# Tuning an antibody against a DUF3140 protein

The target is a DUF3140 domain-containing protein from Actinomycetes: MTDHADPGVDMLWEEFHRVVNMSSDELRSWLLTSASGEEGFRSSPDLGVAELGRRVLHVLAKRKGDLTSADVETMNRVVDLVEERRSGAPADAGGRDEWRRELMSVGHDPLRPSGFDSLE

The starting binder is an antibody Fv, with each chain numbered sequentially: VH: QVQLQQSGPRLVRPSQTLSLTCAISGDSVTNDGAGWSWIRQSPSRGLEWLGRTLYLGEPRNYYAVSVKSRITVNPDTSRNQFTLQLNSVTPEDTALYYCARLYRDSSGAALFDYWGQGTLVTVSS VL: QSALTQPASVSGSPGQSITISCTGTSSGVGGLRNVSWYQQHPDKAPKVLLYDVSKRPSGVSSRFSGSKSGNTASLTISGLQAEDQADYHCSSRLYAFAWVFGGGTKLTVL

In silico complex, binder last:
Amino acid sequence: MTDHADPGVDMLWEEFHRVVNMSSDELRSWLLTSASGEEGFRSSPDLGVAELGRRVLHVLAKRKGDLTSADVETMNRVVDLVEERRSGAPADAGGRDEWRRELMSVGHDPLRPSGFDSLE
Amino acid sequence: QVQLQQSGPRLVRPSQTLSLTCAISGDSVTNDGAGWSWIRQSPSRGLEWLGRTLYLGEPRNYYAVSVKSRITVNPDTSRNQFTLQLNSVTPEDTALYYCARLYRDSSGAALFDYWGQGTLVTVSS
Amino acid sequence: QSALTQPASVSGSPGQSITISCTGTSSGVGGLRNVSWYQQHPDKAPKVLLYDVSKRPSGVSSRFSGSKSGNTASLTISGLQAEDQADYHCSSRLYAFAWVFGGGTKLTVL
């Protein structure tokens, strides 16, 4: 049996669901209409943001007990990306548009009240 | 130049709460590009990361599994400092405690670039 | 927790190059992420030498270089100098925002 009670994964799971503030349906619609007009879901560790977003959809459909090591890596990369991009938000209008689109492509809308500002 | 200055008691009795403070100069505890961390060092365990606070409009805290039931790290925005509280200490908590800034560069890579001077805390009856 | 494994000690002579290894676990979430290296002289706080495997902060000598292959990261110190005698700690990001350190390596310059 795999690790079924890893407290570090529990903490990551909580953080992942805190930063992913778009629903599965919202993220799916975003990826289909705004983030990709092509094959953005290639399976590479250095994938583009749209492919990472598709992996988020996969994780959102799972229970915590069913996570694989690939799912944990997806959650790590998303949590890391969101924290990093929110820590260095661009000041200019063009940069903020790209910044928002990138974050939304992994399920995080930084302009939504329920982002970091709405959590306790 | 960022500087971290630690303060707090050096002797704590078992079952009590260890409390340390780290004062920041040259940066702000509300700087959303930095996490403010506690790391301890003992001969038997080496360096051990304990937790950090990151201020993103409000504190966002994250703690090591080994201590998460006993630890609190809080920013104090009015004094530009952050604190460590470790409850229910035992002699195994005897260590040299450091505060450190976790800085994230423009590519998102992180490092502990500034450290306090260290506070040796002894937990003994 | 996963632990990072470092040799307890290494030694070298002035002018030589030495390498210190840091090996993570091969299981699950124990892989190496954002590997960093810290130098610590006696009675001093650690000082960052490298982060994210091979990046050097401003002010750190190019004699310090880093690499990673599989689950092992390496710190290489070229042109060894007496002041390089210190303890060296690797670190890796574990989960989300958590960090782990290796047990440390004592470098002796003969």
């Amino acid at each position: 049996m795999t690790d079924h009670a890893d407290p570090g994964v529990d903490m990551l799971w909580e953080e992942f669901h805190r930063v992913v503030n778009m629903s599965s349906d919202e993220l799916r619609s975003w990826l289909l209409t705004s983030a990709s007009g092509e094959e953005g879901f290639r399976s590479s560790p250095d994938l583009g943001v749209a492919e990472l977003g598709r992996r988020v959809l996969h994780v959102l459909a799972k229970r915590k007990g069913d996570l694989t090591s690939a799912d944990v890596e997806t959650m790590n990369r998303v949590v890391d990306l969101v924290e990093e991009r929110r820590s260095g938000a661009p000041a200019d209008a063009g940069g903020r548009d790209e910044w928002r689109r990138e974050l939304m492509s992994v399920g995080h809308d930084p302009l939504r009240p329920s982002g970091f500002d709405s959590l306790e | 130049q960022v500087q971290l200055q630690q303060s707090g008691p050096r002797l704590v009795r078992p079952s009590q709460t260890l409390s340390l403070t780290c004062a920041i100069s040259g940066d702000s505890v509300t700087n959303d590009g930095a996490g403010w961390s506690w790391i301890r060092q003992s001969p038997s365990r080496g360096l051990e990361w304990l937790g950090r606070t990151l201020y993103l409009g409000e504190p966002r805290n994250y703690y090591a599994v080994s201590v998460k039931s006993r630890i609190t790290v809080n920013p104090d925005t009015s004094r530009n400092q952050f604190t460590l509280q470790l409850n229910s200490v035992t002699p195994e908590d005897t260590a040299l405690y450091y505060c450190a800034r976790l800085y994230r560069d423009s590519s998102g890579a992180a490092l502990f670039d500034y450290w306090g001077q260290g506070t040796l805390v002894t937990v003994s009856s | 927790q996963s632990a990072l494994t470092q040799p307890a000690s290494v030694s070298g002579s002035p002018g030589q190059s030495i390498t210190i290894s840091c090996t993570g676990t091969s299981s699950g979430v124990g892989g190496l992420r954002n590997v960093s290296w810290y130098q610590q002289h006696p009675d001093k706080a650690p000082k960052v030498l490298l982060y994210d495997v091979s990046k050097r902060p401003s002010g750190v000598s190019s004699r310090f270089s880093g690499s990673k292959s599989g689950n092992t990261a390496s710190l290489t110190i070229s042109g060894l100098q007496a002041e390089d005698q210190a303890d060296y700690h690797c670190s890796s990001r574990l989960y989300a925002f958590a960090w782990v350190f290796g047990g440390g390596t004592k470098l002796t310059v003969l």

The site spans two helical stretches of the target. One presents hydrophobic Val9, Met11 and Leu12 beside Glu15, while the other carries acidic Glu73, Asp80, Glu83 and Glu84, followed by Arg86 and Ser87. All structures and binding outcomes here are computed, not measured.

## 1. Light-chain F97I

Light-chain Phe97, in CDR-L3, rests against the target's Glu15, Val79 and Glu83. With F97I, the binder ends up binding far better in the prediction, and the substitution is kept.

Isoleucine contacts Met11, Leu12 and Glu15 instead. Heavy-chain Tyr62 gains a hydrogen bond to Glu15 and light-chain Arg33 a salt bridge to Glu73, although heavy-chain Tyr62 and Lys68 leave Met11. The compact, beta-branched side chain probably lets the antibody seat better.

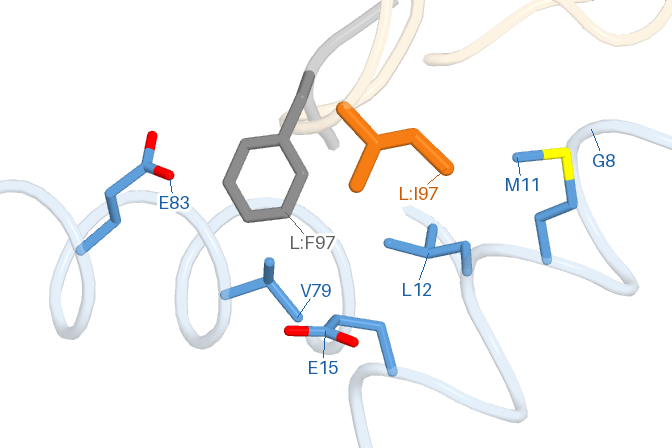
Light-chain F97I, with the old side chain gray, the new one orange and target residues, including Met11, Leu12 and Glu15, blue. In every panel, a dashed line is a polar contact in that particular model; the text follows the consensus of the predictions, so the two can differ.

## 2. Light-chain I97L

Leucine replaces the isoleucine lying against the target's Met11, Leu12 and Glu15. With I97L in place, the binder is predicted to fall far short of the best design so far.

No reliable bound arrangement emerges. The two side chains are equal in size and similarly hydrophobic, so the position of the branch seems to matter. Isoleucine stays.

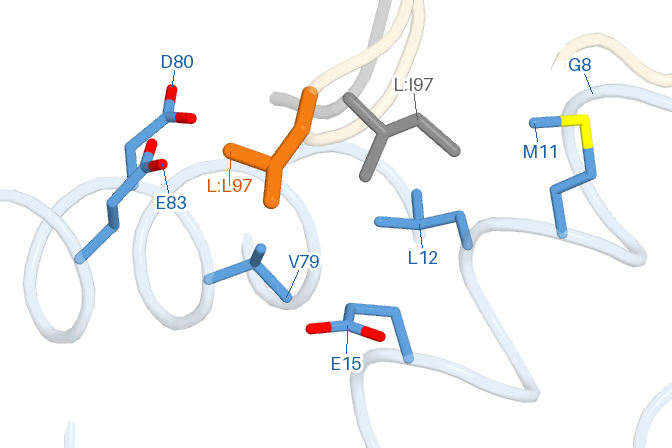
Light-chain I97L beside the target's Met11, Leu12 and Glu15.

## 3. Light-chain Y95G

Light-chain Tyr95, in CDR-L3, hydrogen-bonds to the target's Asp6 and covers Gly8, Val9, Leu12 and Val72. Predicted engagement of the target by the Y95G variant wanes sharply.

The complex cannot be modelled with confidence. Glycine both removes the side chain and loosens the backbone, and either effect could be responsible. Tyrosine is retained.

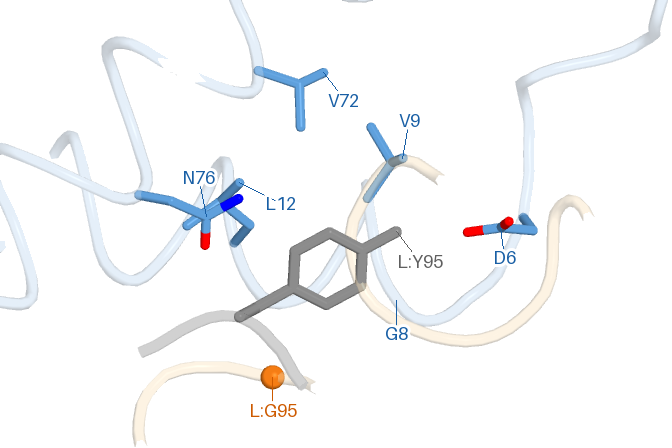
Light-chain Y95G with the target's Asp6, Val9, Leu12 and Val72.

## 4. Light-chain R93L

Light-chain Arg93, also in CDR-L3, forms salt bridges with the target's Asp80 and Glu83. As for R93L, the binder ends up with weaker predicted binding, so arginine stays.

Leucine only grazes Asp80. Light-chain Arg33 picks up a salt bridge to that residue, but this apparently cannot make up for placing an uncharged side chain against an acidic patch.

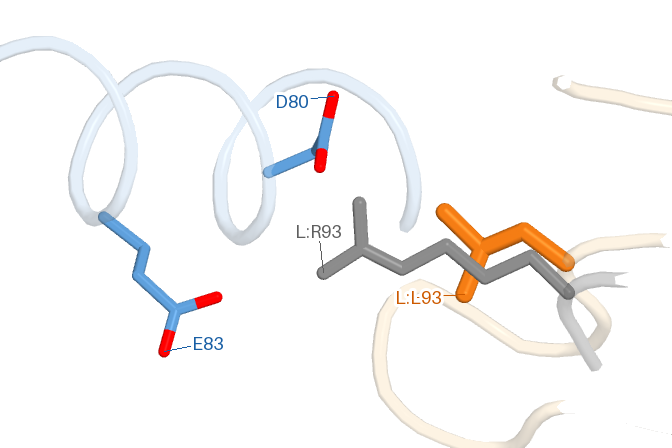
Light-chain R93L facing the target's Asp80 and Glu83.

## 5. Heavy-chain D32T/R104Y and light-chain V29K

Heavy-chain Asp32, in CDR-H1, makes a backbone hydrogen bond with the target's Ser87. Heavy-chain Arg104, in CDR-H3, pairs with Asp80 and Glu83 and leans on Glu84, while light-chain Val29, in CDR-L1, touches Glu73. With all three substitutions in place, the binder is predicted to underperform the best design so far by a wide margin.

There is no dependable model of the complex, and the set is dropped. Losing the arginine's salt bridges is a plausible cause, but this design does not isolate it.

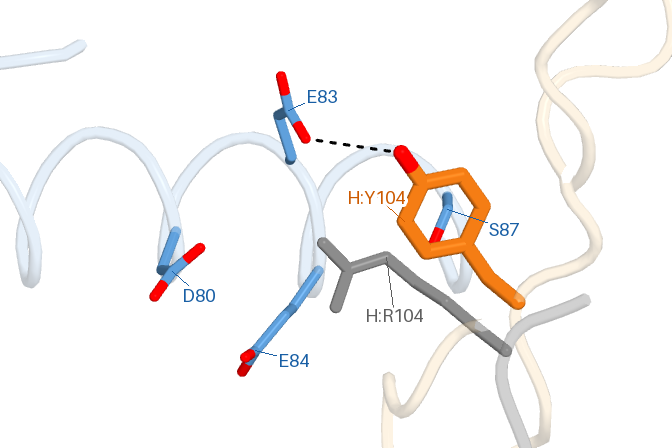
Heavy-chain R104Y near the target's Asp80, Glu83 and Glu84.

## 6. Light-chain R33Y

Light-chain Arg33, in CDR-L1, forms a salt bridge with the target's Glu73. Modelled engagement by the R33Y variant persists essentially unchanged, and the substitution is not adopted.

Tyrosine just brushes Asn76, and light-chain Arg93 loses its bridge to Glu83. The Glu73 pairing appears dispensable, a reminder that salt bridges differ in value.

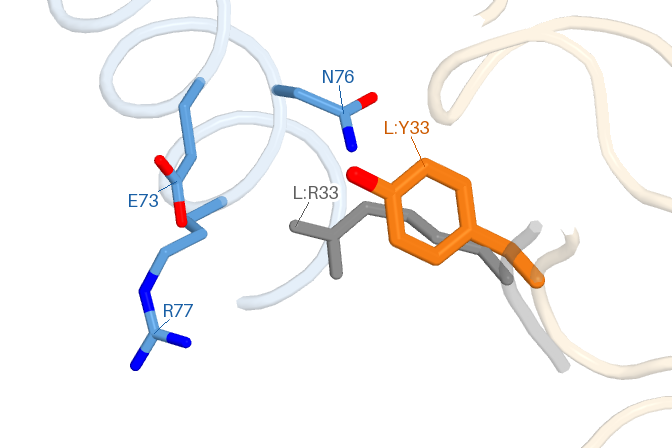
Light-chain R33Y beside the target's Glu73, Asn76 and Arg77.

## 7. Heavy-chain E58H

Heavy-chain Glu58, in CDR-H2, sits near another negative charge, the target's Asp117. With E58H, the binder is expected to end up binding about as well as before.

Histidine rests against Asp117 and hydrogen-bonds to it. The pairing looks more favorable, but water may already screen the original repulsion at this target loop. Glutamate remains.

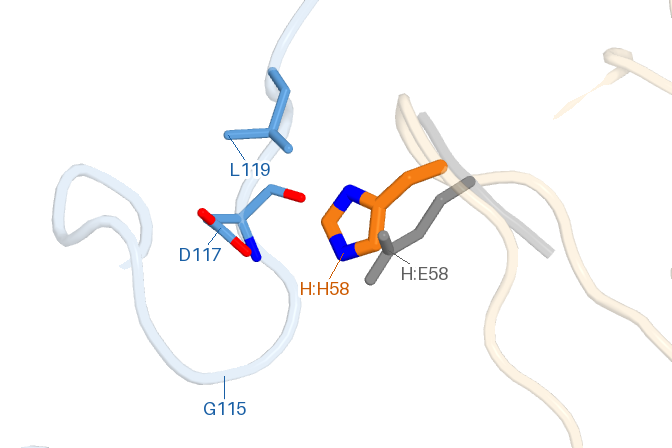
Heavy-chain E58H with the target's Gly115, Asp117 and Leu119.

## 8. Heavy-chain L56Y

Heavy-chain Leu56, in CDR-H2, lies against the target's Arg86. With L56Y in place, the binder trails the best design so far in predicted binding, so leucine stays.

Tyrosine adds hydrogen bonds to Arg86, including its backbone. However, heavy-chain Arg60 now approaches that same positive residue, and heavy-chain Arg104 loses contact with Glu84. Accommodating the larger ring may cost more than the new bonds return.

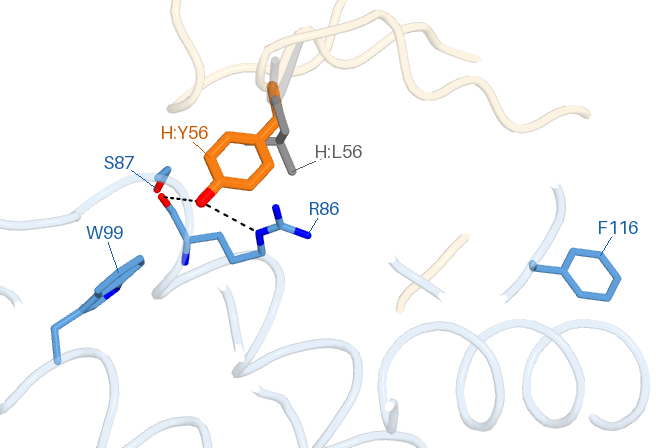
Heavy-chain L56Y among the target's Arg86, Ser87, Trp99 and Phe116.

## 9. Heavy-chain G33R

Heavy-chain Gly33, in CDR-H1, makes only glancing contact with the target's Ser87. Computed engagement by the G33R variant intensifies, and this becomes the best design so far.

Arginine also only skims Ser87, so the contacts do not explain the gain. One possibility is that replacing a flexible glycine steadies the loop.

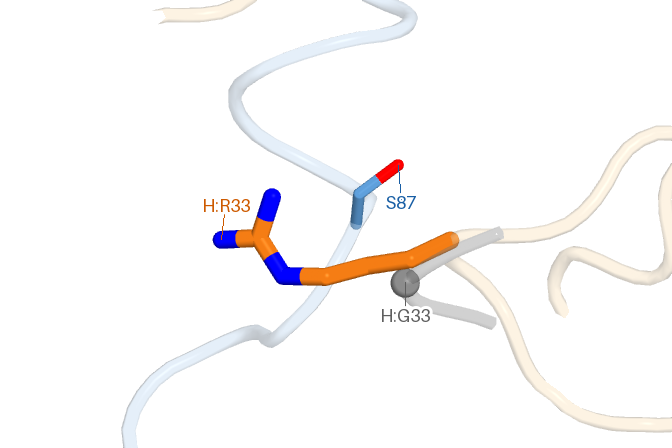
Heavy-chain G33R next to the target's Ser87.

## 10. Heavy-chain D32R/P59W and light-chain A98L

Heavy-chain Asp32 touches the target's Ser87, while heavy-chain Pro59 in CDR-H2 and light-chain Ala98 in CDR-L3 have no lasting target contact. With these three substitutions, the binder ends up with stronger predicted binding, and all are carried forward.

The new arginine keeps the Ser87 contact and hydrogen-bonds to the backbone of Arg86. The tryptophan finds no steady partner, and the leucine grazes Gly8 and Met11. Heavy-chain Leu56 and Arg104 gain packing against Glu83 and heavy-chain Lys68 returns to Met11, while light-chain Ile97 leaves Leu12. Trading a negative charge for a positive one may suit this acidic surface, but no single substitution can take the credit.

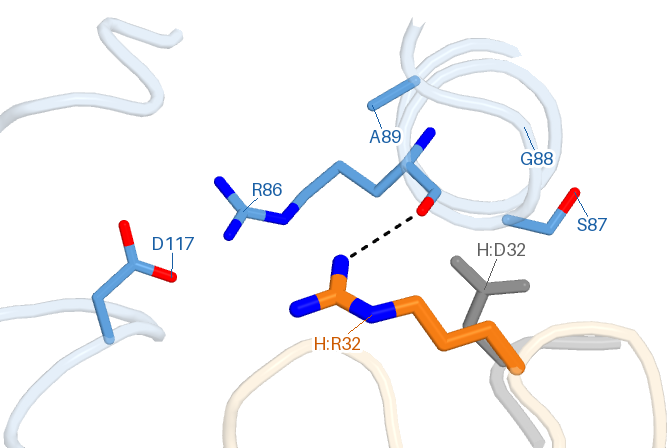
Heavy-chain D32R with the target's Arg86, Ser87 and Gly88.

## 11. Light-chain V29K

Light-chain Val29 now lightly touches the target's Val72 and Asn76. With V29K alone in place, the binder roughly matches the best design so far in the prediction.

Lysine barely reaches the target's Thr2 and is not kept. This peripheral position seems tolerant, which points toward the heavy-chain substitutions as the problem in design 5, although the background has since changed.

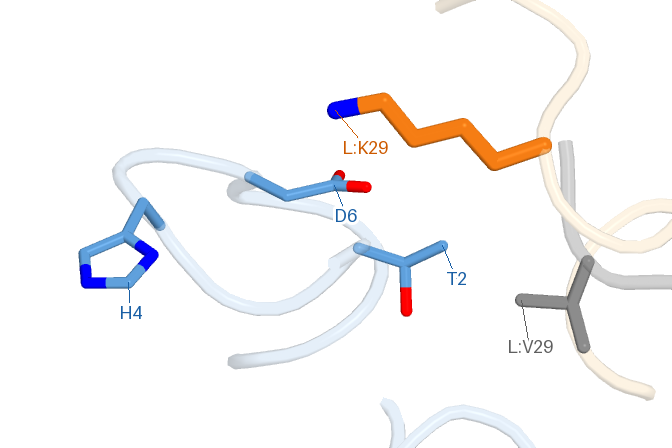
Light-chain V29K near the target's Thr2, His4 and Asp6, with the old binder overlaid on the new pose.

## 12. Light-chain Y95P

Light-chain Tyr95 still hydrogen-bonds to the target's Asp6 and contacts Gly8, Val9, Leu12 and Val72. Predicted engagement by the Y95P variant holds about steady, and tyrosine stays.

Proline retains only Gly8 and Leu12. Light-chain Val29 gains contacts with Gly8 and Asn76, and light-chain Arg33 with Asn76, while light-chain Ala96 loses Val79. Set beside the glycine result, this suggests that some packing and a restrained backbone matter more than the Asp6 hydrogen bond.

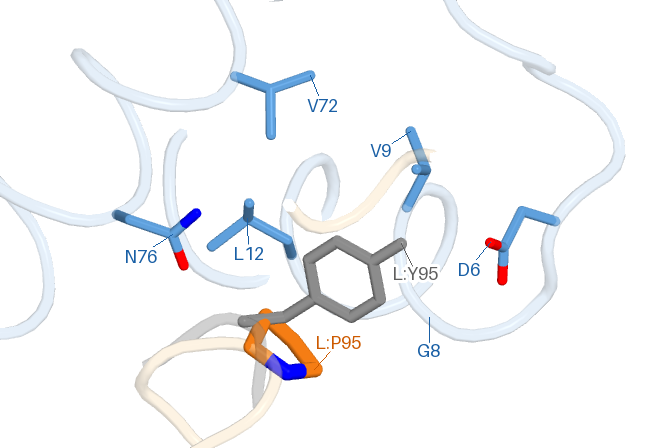
Light-chain Y95P with the target's Asp6, Gly8 and Leu12.

## 13. Heavy-chain R33K

Heavy-chain Arg33 brushes the target's Ser87 and Gly88. As for R33K, the binder ends up binding about as well as before in the model.

Lysine settles against Ser87 with no evident benefit. Arginine is retained, though its guanidinium group appears unnecessary here.

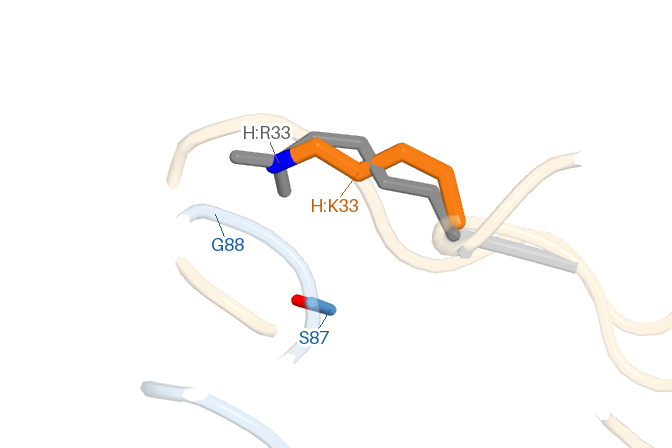
Heavy-chain R33K beside the target's Ser87 and Gly88.

## 14. Heavy-chain L56V/R104P and light-chain Y95G

Heavy-chain Leu56 contacts the target's Glu83, Arg86 and Ser87, and heavy-chain Arg104 bridges to Asp80 and Glu83. Light-chain Tyr95 covers the patch around Gly8 and Leu12. With all three replaced, the binder is predicted to fall far behind the best design so far.

No trustworthy complex emerges, and none of the substitutions is kept. Y95G was very damaging alone and may be enough to explain this, so the costs of shortening the leucine and removing the arginine remain unknown.

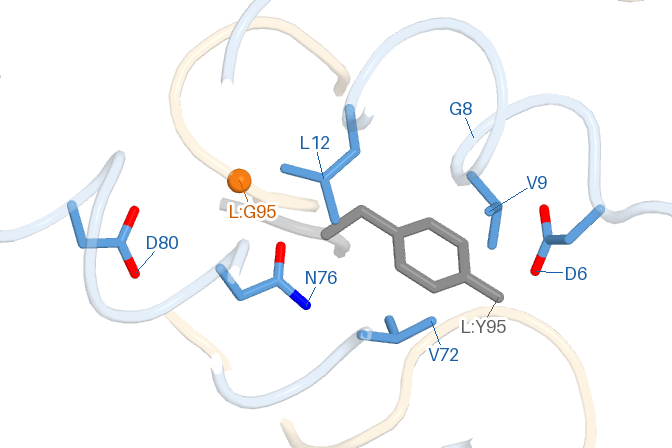
Light-chain Y95G with the target's Asp6, Gly8, Leu12 and Val72.

## 15. Heavy-chain N31H/R33V/A110L

Heavy-chain Asn31 in CDR-H1 and Ala110 in CDR-H3 make no consistent target contact, while heavy-chain Arg33 skims the target's Ser87 and Gly88. Computed engagement by the N31H/R33V/A110L variant persists at about the same level, and the set is not adopted.

Valine rests on Ser87, and the other two new residues have no stable partner. Light-chain Ile97 regains Leu12, while heavy-chain Arg60 and Arg104 lose packing against Phe116 and Glu83, respectively. Unless the substitutions offset one another, heavy-chain position 33 does not seem to need a charge.

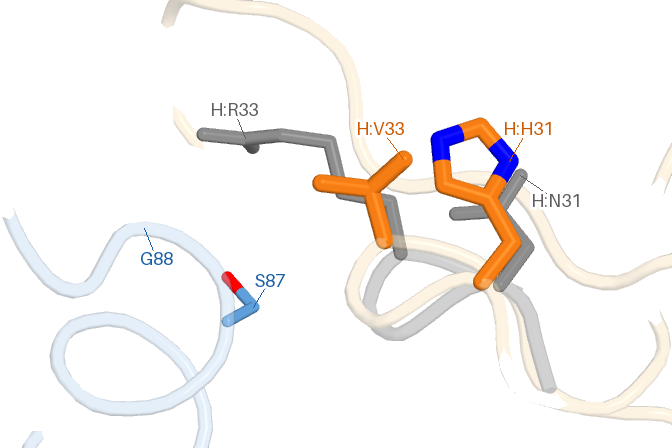
Heavy-chain N31H/R33V with the target's Ser87 and Gly88.

## What this target wants from a binder

Design 10 is the best overall, with a confidently modelled interface and far better predicted binding than the start. It carries heavy-chain D32R/G33R/P59W and light-chain F97I/A98L.

Its sequence is: VH: QVQLQQSGPRLVRPSQTLSLTCAISGDSVTNRRAGWSWIRQSPSRGLEWLGRTLYLGEWRNYYAVSVKSRITVNPDTSRNQFTLQLNSVTPEDTALYYCARLYRDSSGAALFDYWGQGTLVTVSS VL: QSALTQPASVSGSPGQSITISCTGTSSGVGGLRNVSWYQQHPDKAPKVLLYDVSKRPSGVSSRFSGSKSGNTASLTISGLQAEDQADYHCSSRLYAILWVFGGGTKLTVL

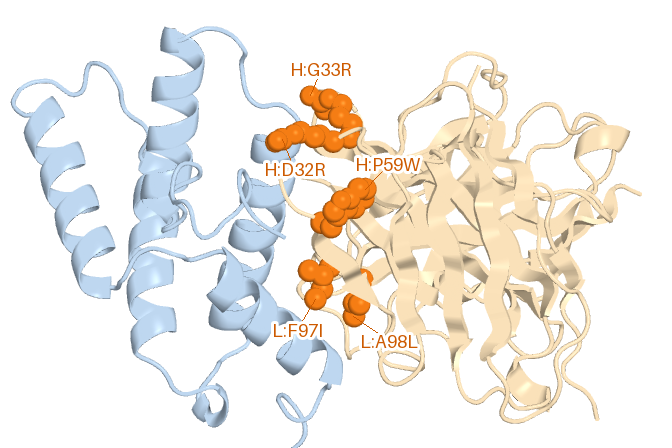
The final complex, with the target pale blue, the binder pale orange and side chains that differ from the start as orange spheres.

The predictions favor positive charge facing the target's Asp80 and Glu83, supplied by light-chain Arg93 and heavy-chain Arg52 and Arg104. Of these, only the light-chain arginine is tested alone. On the helix bearing Met11 and Leu12, they favor closely fitting nonpolar shapes: isoleucine at light-chain 97, and tyrosine or proline at light-chain 95.

Near the target's Arg86 and Ser87, they prefer leucine to tyrosine at heavy-chain 56, and arginine, lysine or possibly valine to glycine at heavy-chain 33. Heavy-chain D32R/P59W and light-chain A98L are supported only as a group. Light-chain 29 and 33 and heavy-chain 58 tolerate the single substitutions tried.

The predictions argue against glycine at light-chain 95, leucine or phenylalanine at light-chain 97, and stripping positive charge from the residues facing Asp80 and Glu83. They also suggest that an added hydrogen bond is not reason enough to keep a substitution.